The target is shikimate kinase from Hyphomicrobiales, or possibly one domain of it.

Target sequence: MENVLIYLVGFAGTGKLTIARALAEATSAKVVDNQWINNPIFGLLDHDRLTPYPEGVWRQIDKVREAVLETVATLGAPHASYIFTHEGFEDDASDRQIYEAIRETAQRRKARFLPVRLLCNEDEIAKRVVSPERALRLKSMDPERSRNAVRNSTVLKPNHENELTLDISDKQPADVVVLILEQVAHCKT

Starting binder: LEIKIDFIVPVPNVDGDSYNPDPYDSFSYVVQYSYEDDDGEEVIKYRVFHFERDDDGIPHLIN

All structures and outcomes here are computational predictions, and none has been tested experimentally.

## Mutant 1: F7M

F7M ranked lower than the starting design, which remained the template. The binder's Phe7, on the first strand, had rested against the target's helical Ala26. With methionine the binder could not be placed reliably, suggesting that a flexible chain covers this small surface less well than a ring.

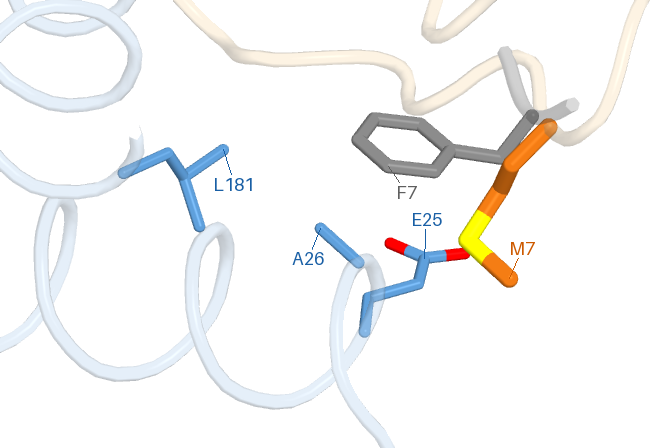
F7M beside the target's Glu25, Ala26 and Leu181, with the old side chain gray, the new one orange and target residues blue. Dashes in these pictures mark polar contacts in a single prediction; only those that persist from model to model count as bonds in the text.

## Mutant 2: F7Y/V11S/V14T/D17Y

F7Y/V11S/V14T/D17Y was far less likely to bind, by the model, and gave no dependable pose. In the template, Phe7 met the target's Ala26, Val11 its Ala22, Pro173 and Ala174, and the Val14 backbone its Thr18, while Asp17 formed a salt bridge with its Arg137. A polar serine in a nonpolar patch and a lost charge are both plausible causes, but they cannot be separated.

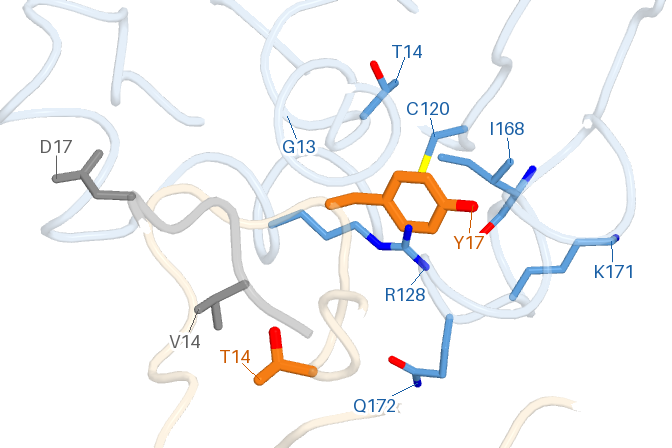
D17Y and V14T laid onto the template's pose, with target residues including Thr14, Arg128 and Gln172.

## Mutant 3: V14D/Y19D/I44E/Y46T

V14D/Y19D/I44E/Y46T underperformed severely in silico, again without a reliable pose. It removed the binder's Tyr19 ring from the target's Arg21 and Glu25, and the Tyr46 ring from the target's Val178, Leu181 and Glu182. Binder Ile44 had made no persistent contact. Lost packing or added negative charge could each have contributed.

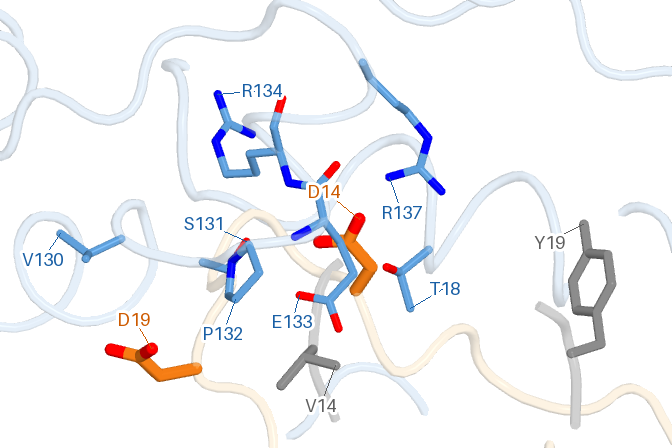
Y19D and V14D laid onto the template's pose, with target residues including Thr18, Glu133, Arg134 and Arg137.

## Mutant 4: H50Y

H50Y ranked higher and became the template. On the binder's third strand, His50 had touched the target's Gln172 and hydrogen-bonded to its Asp175. Tyrosine kept both interactions and also lay against Asp175. The pose shifted, bringing binder Asn13 and the Val14 backbone to the target's Gln172, and Val14 against its Arg128. The gain may reflect this resettling as well as the larger ring.

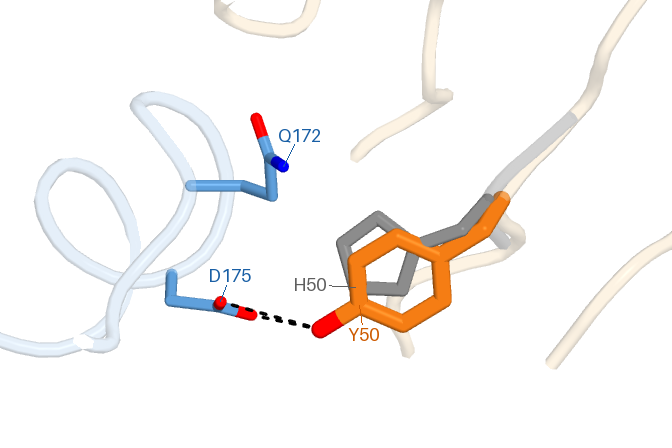
H50Y with the target's Gln172 and Asp175.

## Mutant 5: V11I/G16E/P21V/V48H

V11I/G16E/P21V/V48H was predicted to be very damaging, and no trustworthy complex emerged. The binder's Val11 and Val48 had both contacted the target's Ala174, so larger residues may have crowded that spot. In the binder's loop, Gly16 had grazed the target's Lys127 and Pro21 had met its Pro132; replacing glycine and proline could also have altered the loop's shape.

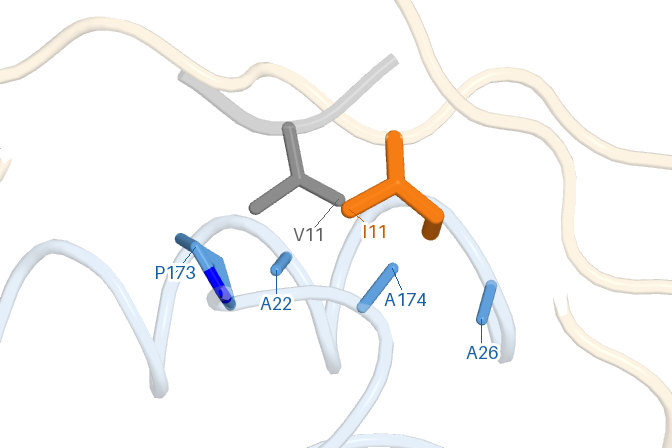
V11I among the target's Ala22, Ala26, Pro173 and Ala174.

## Mutant 6: V14A

V14A was predicted to be tolerated, ranking about level, and was not kept. Alanine lost valine's contact with the target's Pro173 but still touched Arg128 and kept the backbone hydrogen bond to Gln172. Such a bond needs no particular side chain, which may explain why trimming mattered little.

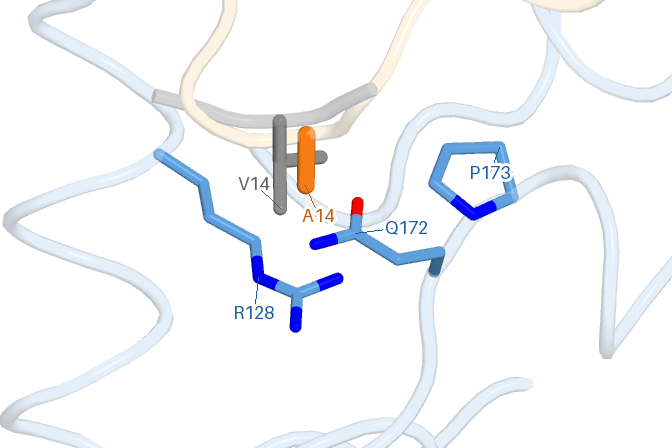
V14A with the target's Arg128, Gln172 and Pro173.

## Mutant 7: P10F/V14A/Y19D/F27Y

P10F/V14A/Y19D/F27Y outperformed the template in silico, and all four substitutions were carried forward. The pose moved: the backbone of binder residue 14 switched its hydrogen bond from the target's Gln172 to Thr18. Binder Asp15 also bonded to Thr18, while Asn13 gained a hydrogen bond to the target's Gln172 and contact with its Pro173.

The new side chains explain little. Phe10 only brushed the target's Ala22, as proline had brushed Glu25; position 27 stayed without a lasting contact; and Asp19, replacing a tyrosine that by now had none, sat near the like charge of the target's Glu25. No single substitution can take the credit.

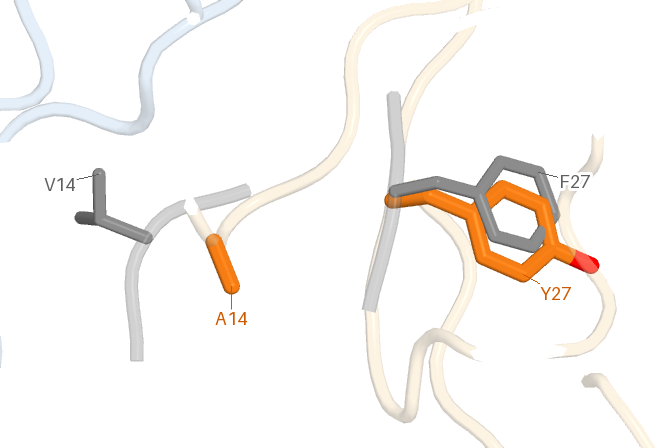
V14A and F27Y with the old binder laid onto the new pose, and no target residue close enough to draw.

## Mutant 8: V11F

V11F was expected to reduce affinity sharply. The binder's Val11 had nestled among the target's Ala22, Pro173 and Ala174, and with phenylalanine no convincing pose was found. The likeliest reading is that this recess fits a small branched side chain and has no room for a ring.

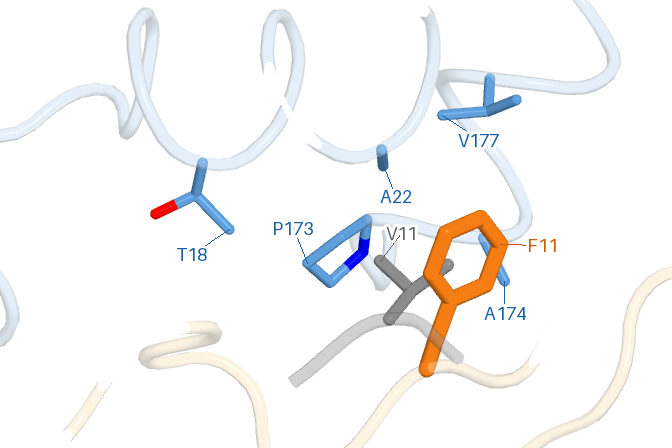
V11F with the target's Thr18, Ala22, Pro173, Ala174 and Val177.

## Mutant 9: P23T

P23T was predicted to be advantageous and joined the template. Neither residue at this loop position contacted the target consistently. Elsewhere, binder Asn13 left the target's Pro173, Ala14 lost its backbone bond to the target's Thr18, and Asp15 its salt bridge to the target's Lys139. The contacts do not explain the gain, though removing proline may have relaxed the loop.

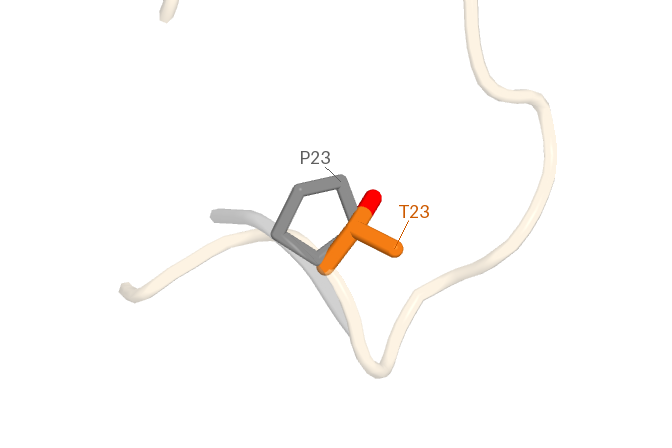
P23T, with no target residue near enough to show.

## Mutant 10: S28F

S28F ranked far lower. Ser28, on the binder's second strand, had hydrogen-bonded to the target's Gln172; phenylalanine instead lay across Gln172, Pro173 and Ala174. Although binder Val11 now reached the target's Val177, Asn13 and Tyr50 lost their packing against Gln172, and Gly16 its backbone bond to the target's Arg21. The ring seems to have made room at its neighbours' expense.

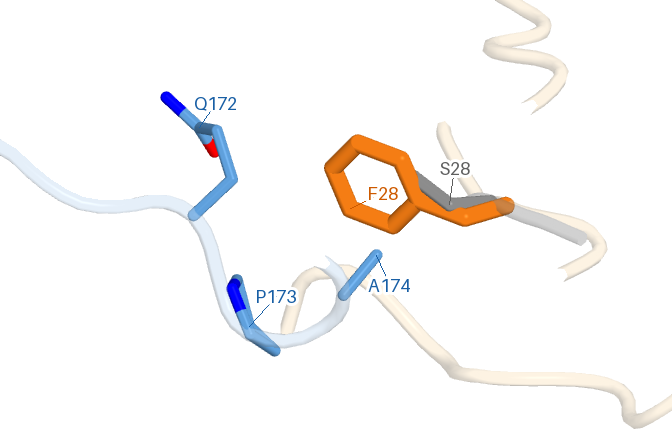
S28F with the target's Gln172, Pro173 and Ala174.

## Mutant 11: D15Y

By the model, D15Y was less likely to bind. The binder's Asp15 had hydrogen-bonded to the target's Thr18 and paired with its Arg134. Tyrosine spread over the target's Gly15, Thr18, Ile19, Arg128, Ile168 and Pro173 and bonded to the Lys171 backbone. As the pose shifted, binder Gly16 and Asp17 gained bonds to Thr18, but Val9, Pro12 and Gly16 let go of the target's Ala22, Thr18 and Arg21, respectively. Broader packing apparently did not repay these losses and the missing salt bridge.

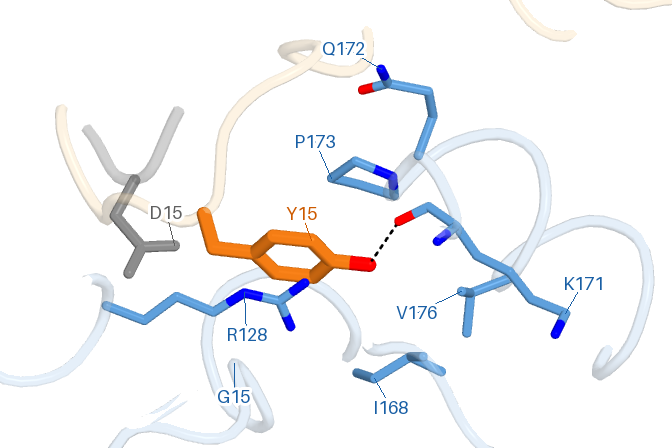
D15Y with the old binder laid onto the new pose, near target residues including Gly15, Arg128, Ile168 and Lys171.

## Mutant 12: V9A/V30E/Y46F/Y50M

V9A/V30E/Y46F/Y50M ranked far below the template and yielded no credible pose. It shortened binder Val9, which had covered the target's Ala22, Glu25 and Ala26, and put a charge where Val30 had met the target's Ala174 and Val178. It also removed the binder's Tyr46 hydroxyl and the Tyr50 side chain that bonded to the target's Asp175. Glutamate on a nonpolar patch is a natural suspect, but was not tested alone.

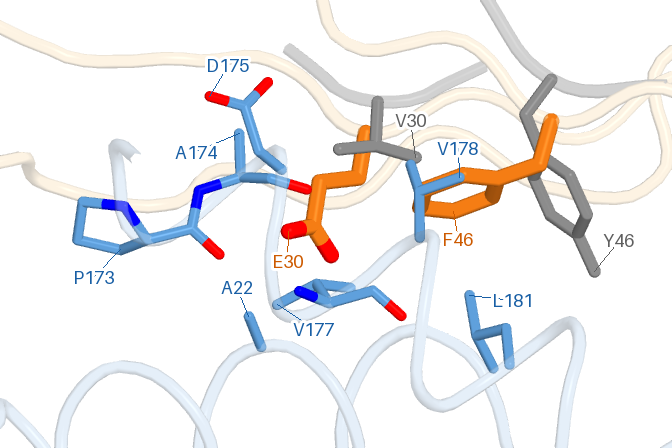
Y46F and V30E laid onto the template's pose, with target residues including Ala174, Val178 and Leu181.

## Mutant 13: Y46T

On its own, Y46T underperformed in silico. From the binder's third strand, Tyr46 had stretched along a target helix over Val178, Leu181 and Glu182. Threonine reached only Val178, so the ring's reach probably matters here.

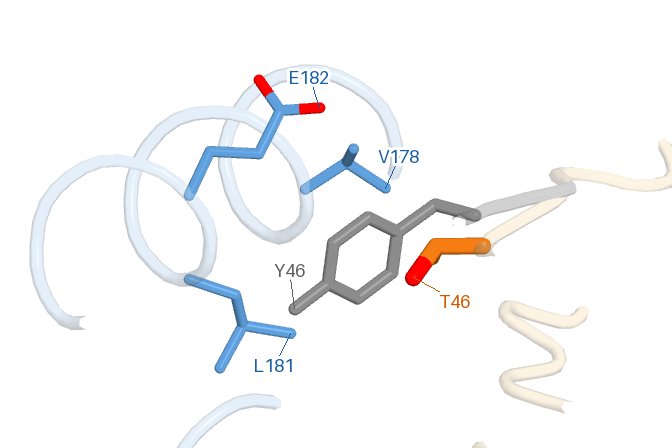
Y46T with the target's Val178, Leu181 and Glu182.

## Mutant 14: N13V

N13V ranked about the same, and the template kept asparagine. Valine gave up this loop residue's hydrogen bond to the target's Gln172 while still leaning on it, suggesting that the bond was dispensable.

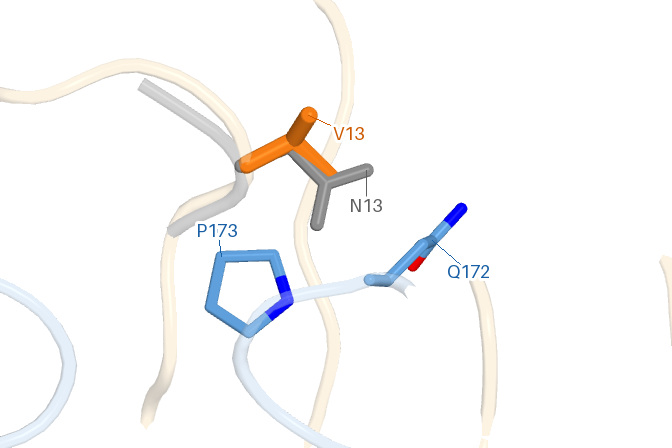
N13V with the target's Gln172 and Pro173.

## Mutant 15: D15E

D15E was expected to leave affinity essentially unchanged and was not adopted. The longer acid lost the hydrogen bond to the target's Thr18, but kept the salt bridge to its Arg134 and added one to Lys139, lying against both. Taken with D15Y, this suggests that charge matters more than exact length.

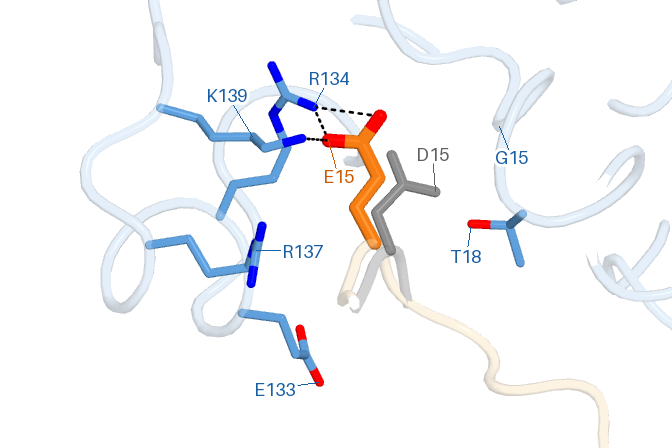
D15E near target residues including Thr18, Arg134 and Lys139.

## Mutant 16: S28Y

S28Y was predicted to be highly damaging. Tyrosine covered the target's Gln172, Pro173 and Ala174 and, like serine, hydrogen-bonded to Gln172. However, binder Asn13 lost its hold on Gln172, and Val11 traded the target's Ala174 for Val177. Since both aromatic substitutions fared badly, with or without the hydrogen bond, bulk is the likelier cause.

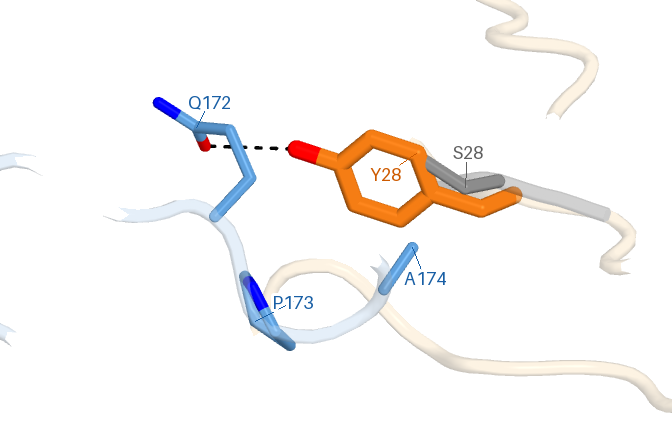
S28Y with the target's Gln172, Pro173 and Ala174.

## The final design and what the target favors

The best design was mutant 9, which carried P10F/V14A/Y19D/P23T/F27Y/H50Y. It ranked far higher than the start, and its interface was predicted with confidence.

Final binder: LEIKIDFIVFVPNADGDSDNPDTYDSYSYVVQYSYEDDDGEEVIKYRVFYFERDDDGIPHLIN

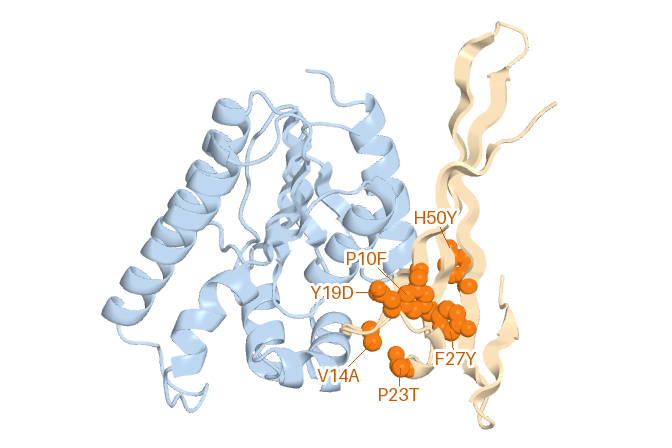
The final complex, with the target pale blue, the binder pale orange and side chains that differ from the start as orange spheres.

The predictions favor a sheet that lays compact nonpolar side chains against the target's alanine-bearing helices: binder Val9 over the target's Ala22 and Ala26, Val11 among its Ala22, Pro173 and Ala174, and Val30 against its Ala174 and Val178. Around these they favor aromatic residues, with Phe7 on the target's Ala26, Tyr46 along its Val178, Leu181 and Glu182, and Tyr50 at its Gln172 and Asp175.

In the binder's loop they favor an acid of either length at position 15, facing the target's Arg134. Asp17 and the Gly16 backbone engaged the target's Arg21 and Arg137, though neither was varied alone. Positions 13 and 14 appear more forgiving, accepting valine and alanine respectively.

The predictions argue against aromatic bulk at binder position 11 or in place of the small Ser28, against giving up the rings at 7 and 46, and against exchanging the acid at 15 for a ring. On this target, extra packing that came with the loss of neighbouring interactions was a poor trade in the model.